# Reshaping a nanobody against a Nocardioides oxidase-family protein

The target, a pyridoxamine 5'-phosphate oxidase family protein from Nocardioides: MDRTDRGQLVDLPVEECWQLLTTAPVGRIAWSTTGGPVVVPVNFVVDGRTIKIRTAAYSAMVQKADVERVAFQVDRIDEATHTGWSVLARGRAEVRYGEREDEAGPQPWPRGPRSATVVIDVDEITGRWLNPSEH

The starting nanobody (VHH): QVQLQESGGGLVQPGGSLRLSCAASGRNFIILSMSWFRQAPGKEREFVATAYFLGGSTFYADSVQGRFTVSRDNAKNTVYLQMNSLKPEDTAVYYCAIRAVPRSGPLYEYWGQGTQVTVSS

The predicted pose of the binder on its target:
């Protein structure tokens, strides 16, 4: 099996990119800082064309409340077969502090960590998949 | 592992209709899309239609818009292509393709063997 005849990166349609995001519970959010780019693994959910991340209010991501554009990436790669997929979403992030989200839900302990929701309004989504070999 | 079986091809006169089926067998997959492609002799394979799982969107090549309809029967894991107002230019081998993600693996693309459609007087 020749490596040149195996595995091709193929662009994914936008709708498949969104579907693939719903199949994985963890992604990576990236943003720029004066010290360079930062990447953090996070749990997330997809809501329409937005990505929502609940995180502690003191994380570096939340403290950069003026981050205007972020990247969000999810993948699944099988290293044994060198097949897989990757989705990259880009968009504007904004931070919402959790008191609005907790009005109807269970209340945390009085001294628990403050929560925040990062909402990414996705305006660009692309994906690639590493195609298994064809015969 | 997913296996695909196309059926419903045949010979029809111009203006006639055919309904193609593509049945998928297998389990533990999330189907992203099911698509129809066609290939006439000596020509490149071309896109015909796609049905997406999320939101139920459908897309058609310009050459078949308004004449062909793609639909799904999720209970039977089957996709249909209803072809109406057939023209000689629609003559080709029609292929079903599914893009799917298994629960614990990468994205795969699965192809059927094809079914012949011939539009001739």
């Amino acid at each position: 099996m020749d490596r040149t005849d195996r595995g091709q990166l193929v662009d994914l349609p936008v709708e498949e990119c969104w579907q693939l995001l719903t199949t994985a519970p963890v992604g990576r959010i990236a943003w720029s800082t004066t010290g360079g780019p930062v990447v953090v693994p996070v749990n997330f959910v997809v809501d329409g064309r937005t990505i929502k991340i609940r995180t502690a209010a003191y994380s570096a991501m939340v403290q950069k409340a003026d981050v205007e554009r972020v990247a969000f990436q999810v993948d699944r790669i099988d290293e044994a077969t060198h097949t897989g997929w990757s989705v990259l979403a880009r968009g504007r992030a904004e931070v919402r502090y959790g008191e609005r989200e907790d009005e109807a839900g269970p209340q945390p302990w009085p001294r628990g960590p403050r929560s925040a929701t990062v909402v990414i309004d996705v305006d660009e989504i692309t994906g690639r998949w590493l195609n298994p070999s064809e015969h | 592992q997913v296996q695909l079986q196309e059926s419903g091809g045949g010979l029809v006169q111009p203006g006639g209709s055919l309904r193609l089926s593509c049945a998928a067998s297998g389990r533990n997959f999330i189907i992203l899309s099911m698509s129809w492609f066609r290939q006439a002799p000596g020509k490149e394979r071309e896109f015909v239609a796609t049905a997406y799982f999320l939101g139920g969107s459908t897309f058609y090549a310009d050459s078949v818009q308004g004449r062909f309809t793609v639909s799904r029967d999720n209970a039977k894991n089957t996709v249909y292509l209803q072809m109406n107002s057939l023209k000689p230019e629609d003559t080709a081998v029609y292929y079903c393709a599914i893009r799917a993600v298994p629960r614990s693996g990468p994205l795969y693309e699965y192809w059927g063997q094809g079914t012949q459609v011939t539009v001739s007087s």

The site spans a target helix carrying E15, E16, W18, Q19, L20 and T23, and neighboring strands carrying R76, D78, W85 and W129. The binder's CDR1 and CDR2 loops face the helix, while CDR3 reaches across to the strands. Numbering is sequential along each chain and follows no antibody scheme.

All structures and outcomes here are predictions from a structural model, plausible but untested by experiment. Each mutant is made from the current lead, the best design so far, and compared with it.

## 1. G55→R

Q: What happens when G55→R puts a long, positive side chain in CDR2?

A: Predicted affinity increases greatly, and this mutant becomes the current lead. The glycine has no lasting contact with the target, whereas arginine hydrogen-bonds to the backbone of target G48, in a loop. It also comes close to target R49, another positive residue, but the new bond appears to outweigh any repulsion.

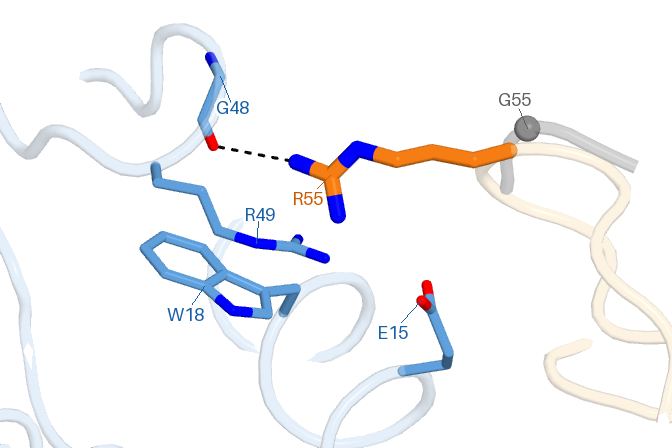
G55→R, with the old residue in gray, the new side chain in orange, and target E15, W18, G48 and R49 in blue. Throughout, dashed lines are the polar contacts of just the one model drawn; the text counts only contacts that most of the models share.

## 2. L32→F, R55→F, P106→I and Y108→R

Q: How does the binder respond to L32→F in CDR1, R55→F in CDR2, and P106→I and Y108→R in CDR3?

A: Predicted binding is reduced, so the current lead stays. F32 keeps target Q19 and L20 but trades E16 for T23. F55 rests against target W18 and gives up the bond to G48. I106 retains only target R76 and D78 from proline's wider footprint, and R108 grazes target W129 and P132, where tyrosine packs against the latter.

The backbone bond to target W85 passes from binder position 106 to G105. Binder L54 also loses its backbone bond to target Q19, and L107 its packing with target W85. The loss cannot be assigned to any one substitution.

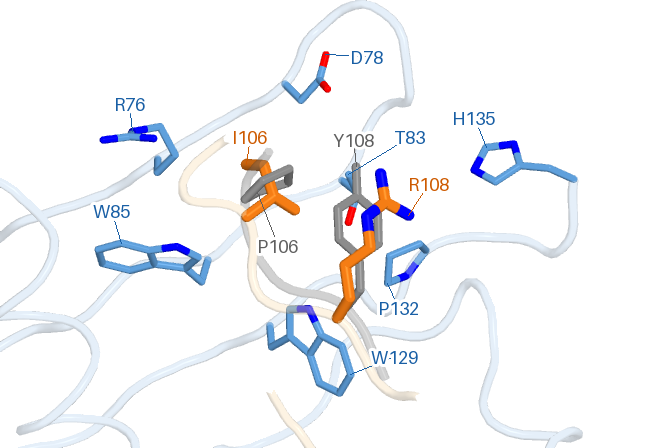
P106→I and Y108→R beside target R76, D78, W85, W129 and P132.

## 3. L107→I

Q: Does L107→I, which moves a side-chain branch in CDR3, make a difference?

A: It scores below the current lead and is dropped. Leucine lies against target L12, W85 and W129, and its backbone hydrogen-bonds to W129. Isoleucine keeps these hydrophobic partners and adds target L20, but the backbone bond disappears, as does the packing of binder Y108 against target P132. Branching nearer the backbone may disturb the way this version of the loop sits.

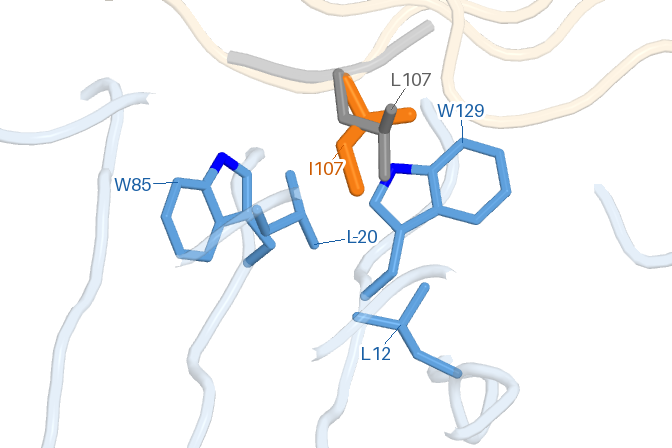
L107→I among target L12, L20, W85 and W129.

## 4. S33→Y, Y52→W, P106→S and Y110→G

Q: What comes of combining S33→Y in CDR1, Y52→W in CDR2, and P106→S and Y110→G in CDR3?

A: The predicted loss is large, and the mutant is discarded. The model cannot place it reliably, so only the old contacts offer clues. S33 hydrogen-bonds to target E16, Y52 covers target P13, E15 and E16, and P106 fits against target R76, D78, T83 and G84. Y110 has no regular partner. Two larger side chains may crowd target E16, though either CDR3 substitution could also matter.

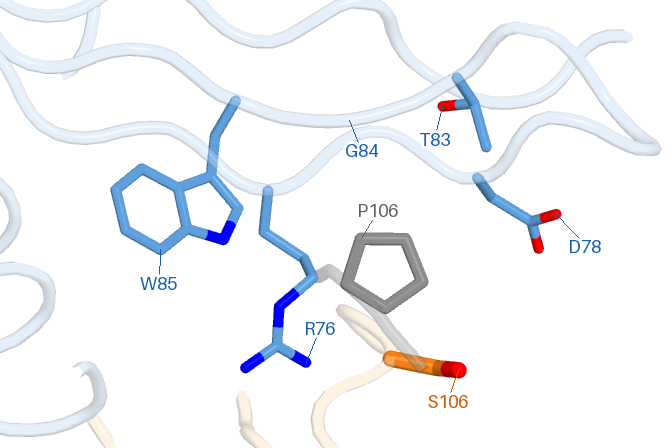
P106→S laid onto the current lead's pose, near target R76, D78, T83, G84 and W85.

## 5. R55→G and L107→P

Q: How do R55→G in CDR2 and L107→P in CDR3 fare together?

A: The pair is strongly disfavored by the calculation and is not kept. No dependable binding arrangement emerges. Glycine removes the side chain that reaches target G48, undoing the earlier gain. Proline lacks both a backbone NH and leucine's reach, so it may also upset the bonding and packing at target W129, but its share is not isolated.

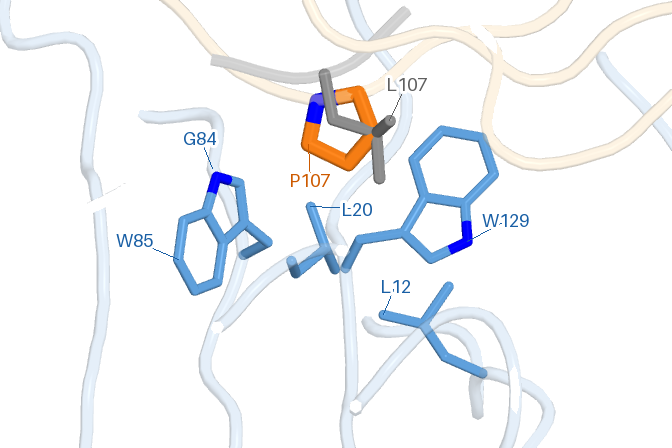
L107→P with target L12, L20, G84, W85 and W129.

## 6. Y52→F

Q: What does Y52→F, the removal of a hydroxyl in CDR2, do?

A: Predicted binding is essentially unchanged, and the current lead keeps its tyrosine. Either ring lies against target P13, E15 and E16. This suggests that the ring does the work and the hydroxyl adds little.

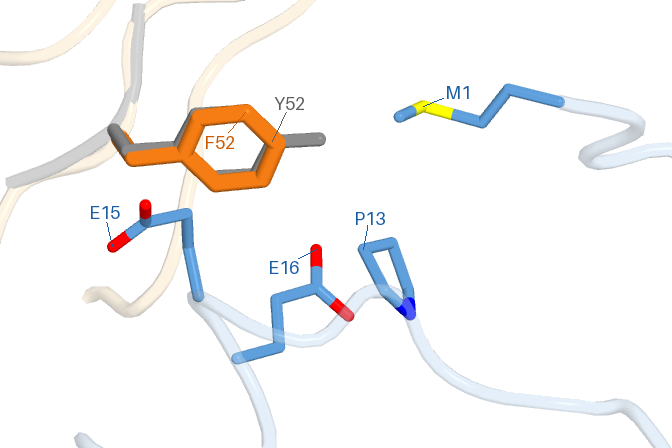
Y52→F next to target P13, E15 and E16.

## 7. P106→L and Y108→R

Q: What follows when CDR3 takes P106→L and Y108→R?

A: There is a predicted gain, and both substitutions enter the current lead. L106 touches target R76 and D78, giving up proline's contacts with T83 and G84 and its backbone bond to W85. R108 only brushes target W129 and P132, in place of tyrosine's firmer contact with P132.

The likely benefit lies next door, where the backbones of binder S104 and G105 now hydrogen-bond to target R76 and W85, respectively. Removing the rigid proline may let the loop settle along the strands, although neither substitution is tested alone.

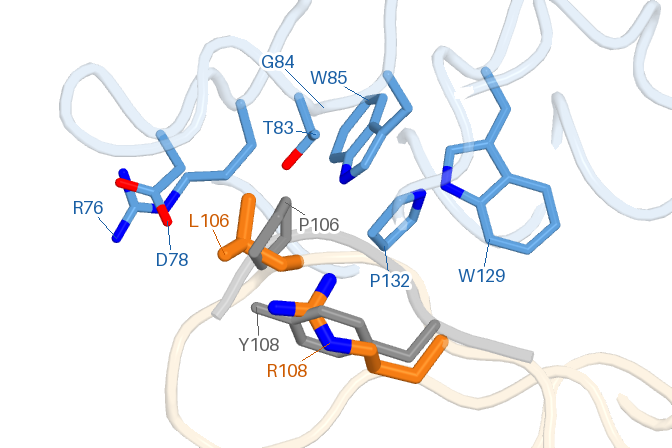
P106→L and Y108→R facing target R76, D78, W85, W129 and P132.

## 8. Y52→F

Q: With CDR3 altered, how does Y52→F in CDR2 compare?

A: It scores about level with the current lead and is not adopted. Phenylalanine meets target P13, E15 and E16 just as tyrosine does, so the changes in CDR3 seem to create no need for the hydroxyl.

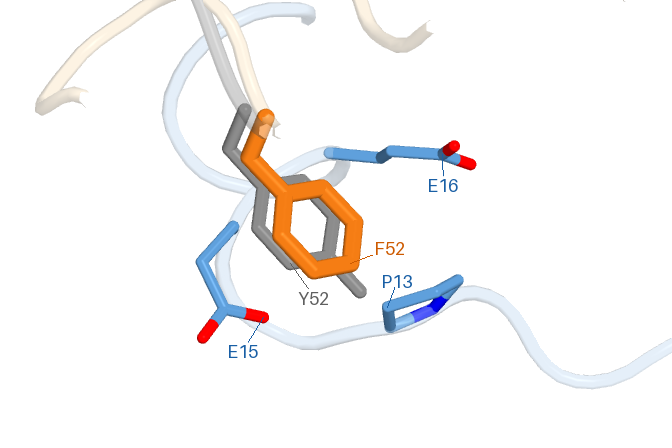
Y52→F shown against target P13, E15 and E16.

## 9. Y52→F and L107→I

Q: What if Y52→F in CDR2 is paired with L107→I in CDR3?

A: Predicted affinity holds about steady, and the current lead stands. F52 keeps tyrosine's partners. Leucine at 107 already reaches target L12, L20, W85 and W129 here, and isoleucine matches that packing without the backbone bond to W129. Unlike in mutant 3, no cost shows, perhaps because the bonds from binder S104 and G105 now help hold the loop.

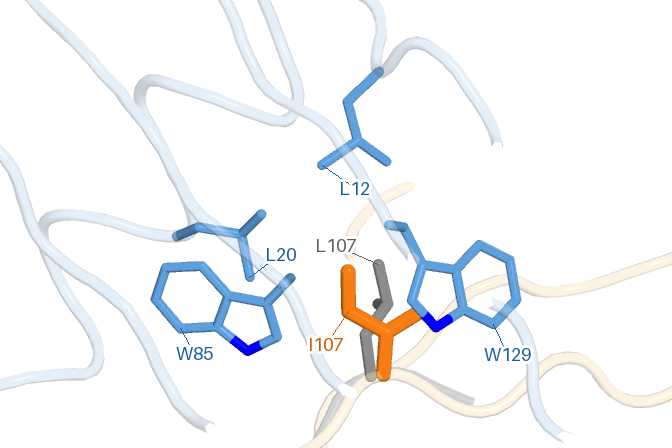
L107→I surrounded by target L12, L20, W85 and W129.

## 10. I30→E and L107→I

Q: How does I30→E in CDR1 work alongside L107→I in CDR3?

A: The calculation shows no clear preference, so neither is carried forward from this mutant. Position 30 exchanges packing against target T23 for a hydrogen bond to target Q19, whose amide suits a glutamate partner. I107 again keeps leucine's hydrophobic neighbors but not its backbone bond. The exchanges appear roughly to balance.

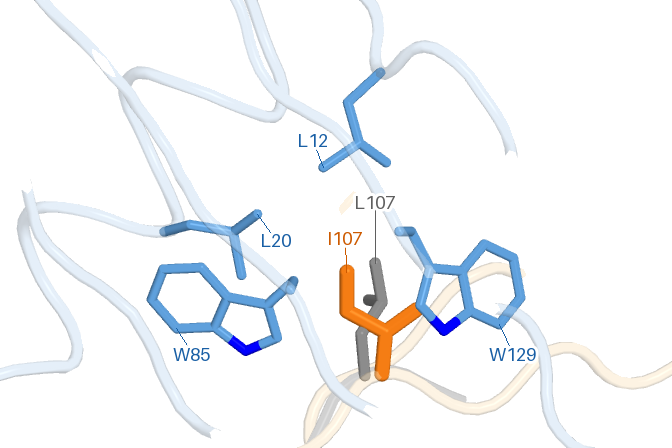
L107→I near target L12, L20, W85 and W129.

## 11. N28→D, I30→E, P102→I and L107→I

Q: What is the effect of N28→D and I30→E in CDR1 with P102→I and L107→I in CDR3?

A: Predicted binding is improved, and all four pass into the current lead. As in mutant 10, E30 leaves target T23 to bond with Q19, and I107 keeps the packing but not the backbone bond. Binder R99 gains packing against target E16.

The comparison with mutant 10 points to N28→D, P102→I or both, yet neither position holds a contact with the target before or after. An indirect effect on loop shape or charge is possible, but their contacts do not explain the gain.

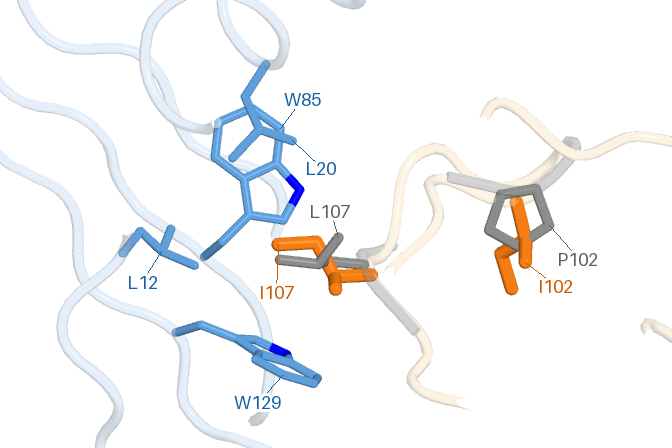
L107→I and P102→I, drawn with target L12, L20, W85 and W129.

## 12. R99→F

Q: What happens when R99→F exchanges a charge for an aromatic ring in CDR3?

A: Predicted affinity decreases sharply, and arginine stays. R99 forms a salt bridge with target E16 and lies against both E16 and W129. With phenylalanine, the model finds no trustworthy placement for the binder. A ring cannot pair with the buried glutamate's charge, which is the likely reason this single substitution costs so much.

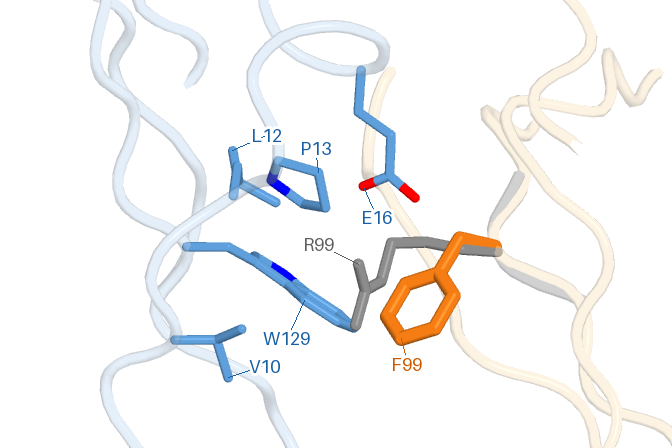
R99→F overlaid on the current lead's pose, with target V10, L12, P13, E16 and W129.

## 13. L106→R

Q: How does L106→R, which adds a positive charge to CDR3, turn out?

A: The mutant scores below the current lead, which keeps leucine. Arginine packs against target D78 and forms a salt bridge with it, but loses leucine's contact with target R76. That positive neighbor may make the spot less welcoming than D78 alone suggests, so the new ion pair apparently fails to repay the lost packing.

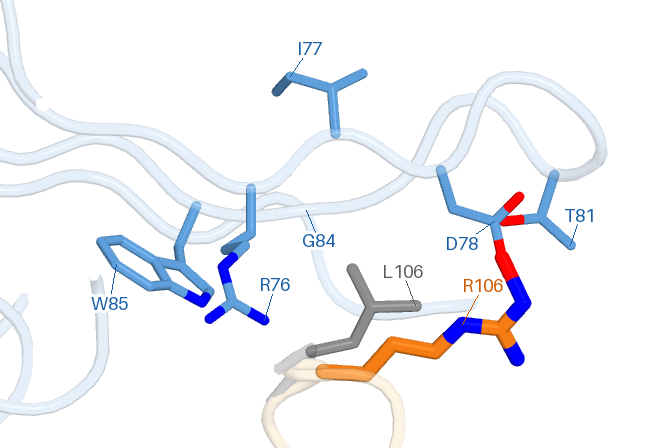
L106→R alongside target R76, I77, D78 and W85.

## 14. Y52→F

Q: How does Y52→F in CDR2 behave now that both CDR1 and CDR3 have changed?

A: There is no appreciable predicted gain or loss, and tyrosine remains. Both rings again cover target P13, E15 and E16, which supports the view that this position mainly supplies a flat packing surface.

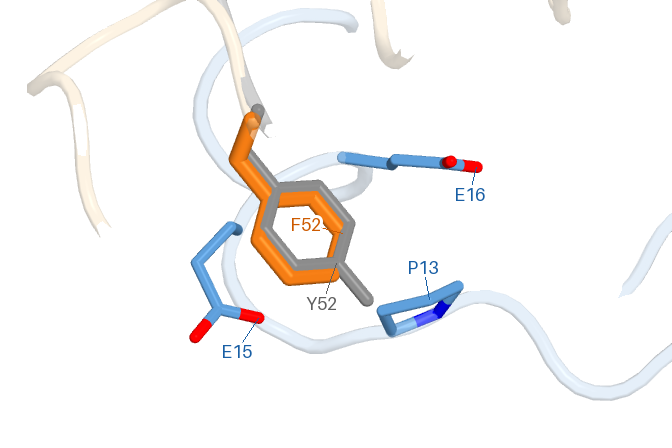
Y52→F in close-up with target P13, E15 and E16.

## 15. L32→H and Y52→H

Q: What do two histidines, L32→H in CDR1 and Y52→H in CDR2, bring?

A: They bring a large predicted loss and are left behind. In the current lead, L32 sits against target E16, Q19 and L20, while Y52 covers target P13, E15 and E16. The mutant's placement is too uncertain to read new contacts. Histidine is more polar than either residue and may pack poorly along the helix, but the two effects cannot be separated.

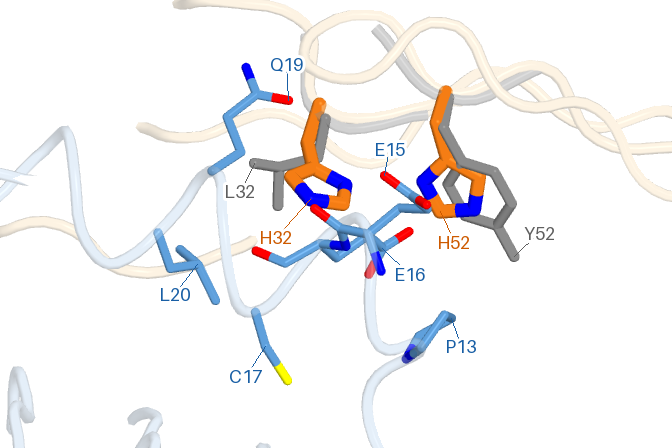
L32→H and Y52→H superimposed on the current lead's pose, by target P13, E15, E16, Q19 and L20.

## 16. S33→G and G105→R

Q: Where do S33→G in CDR1 and G105→R in CDR3 take the design?

A: Predicted binding is greatly reduced, and the current lead is retained. G33 loses serine's hydrogen bond to target E16 and hardly reaches that residue. R105 lies against target R76 and D78, placing its charge near the like charge of R76, and glycine's backbone bond to target W85 is gone.

The binder shifts: V101 meets target L20, S104 bonds through its backbone to target W85, and L106 leaves target R76. Both the lost bond at E16 and charge repulsion are plausible causes.

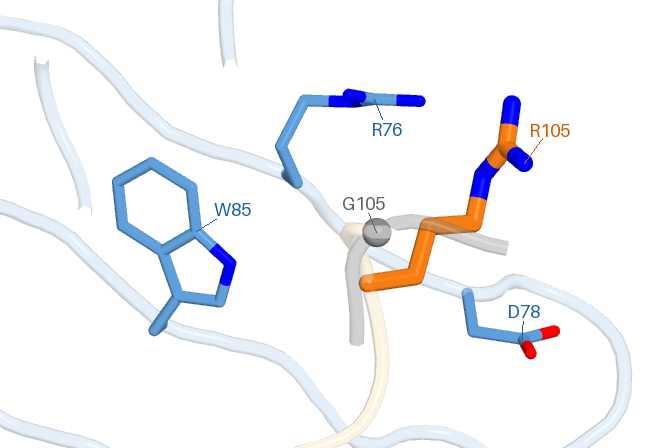
G105→R beside target R76, D78 and W85.

## The resulting design

Mutant 11 is the best overall and scores far above the starting nanobody. It carries N28→D, I30→E, G55→R, P102→I, P106→L, L107→I and Y108→R, and its interface is modelled with confidence.

Its sequence: QVQLQESGGGLVQPGGSLRLSCAASGRDFEILSMSWFRQAPGKEREFVATAYFLRGSTFYADSVQGRFTVSRDNAKNTVYLQMNSLKPEDTAVYYCAIRAVIRSGLIREYWGQGTQVTVSS

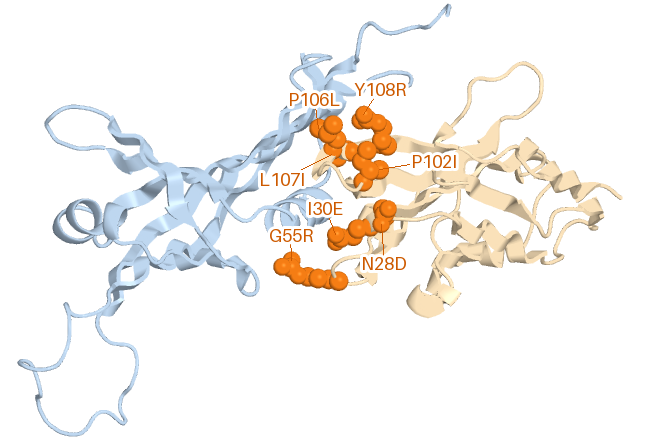
The whole complex, with the target in pale blue, the binder in pale orange, and side chains that differ from the start as orange spheres.

## What this target wants from a binder

Along the helix, the predictions favor polar partners for target E16, namely a salt bridge from binder R99 and a hydrogen bond from the small S33. Around these sit leucine at binder position 32 and either tyrosine or phenylalanine at 52. Arginine at 55, reaching the backbone of target G48, gives the clearest predicted gain from a single substitution.

Along the strands, they favor a CDR3 that bonds through the backbones of S104 and G105, with L106 against target R76 and D78. Position 107 suits a branched hydrophobic side chain among target L12, L20, W85 and W129, with isoleucine matching leucine only in designs carrying L106 and R108.

The calculation disfavors phenylalanine at binder position 99 and arginine at 106. On the less direct evidence of combined substitutions, it also argues against histidines at 32 and 52, tyrosine or glycine at 33, arginine at 105 and proline at 107.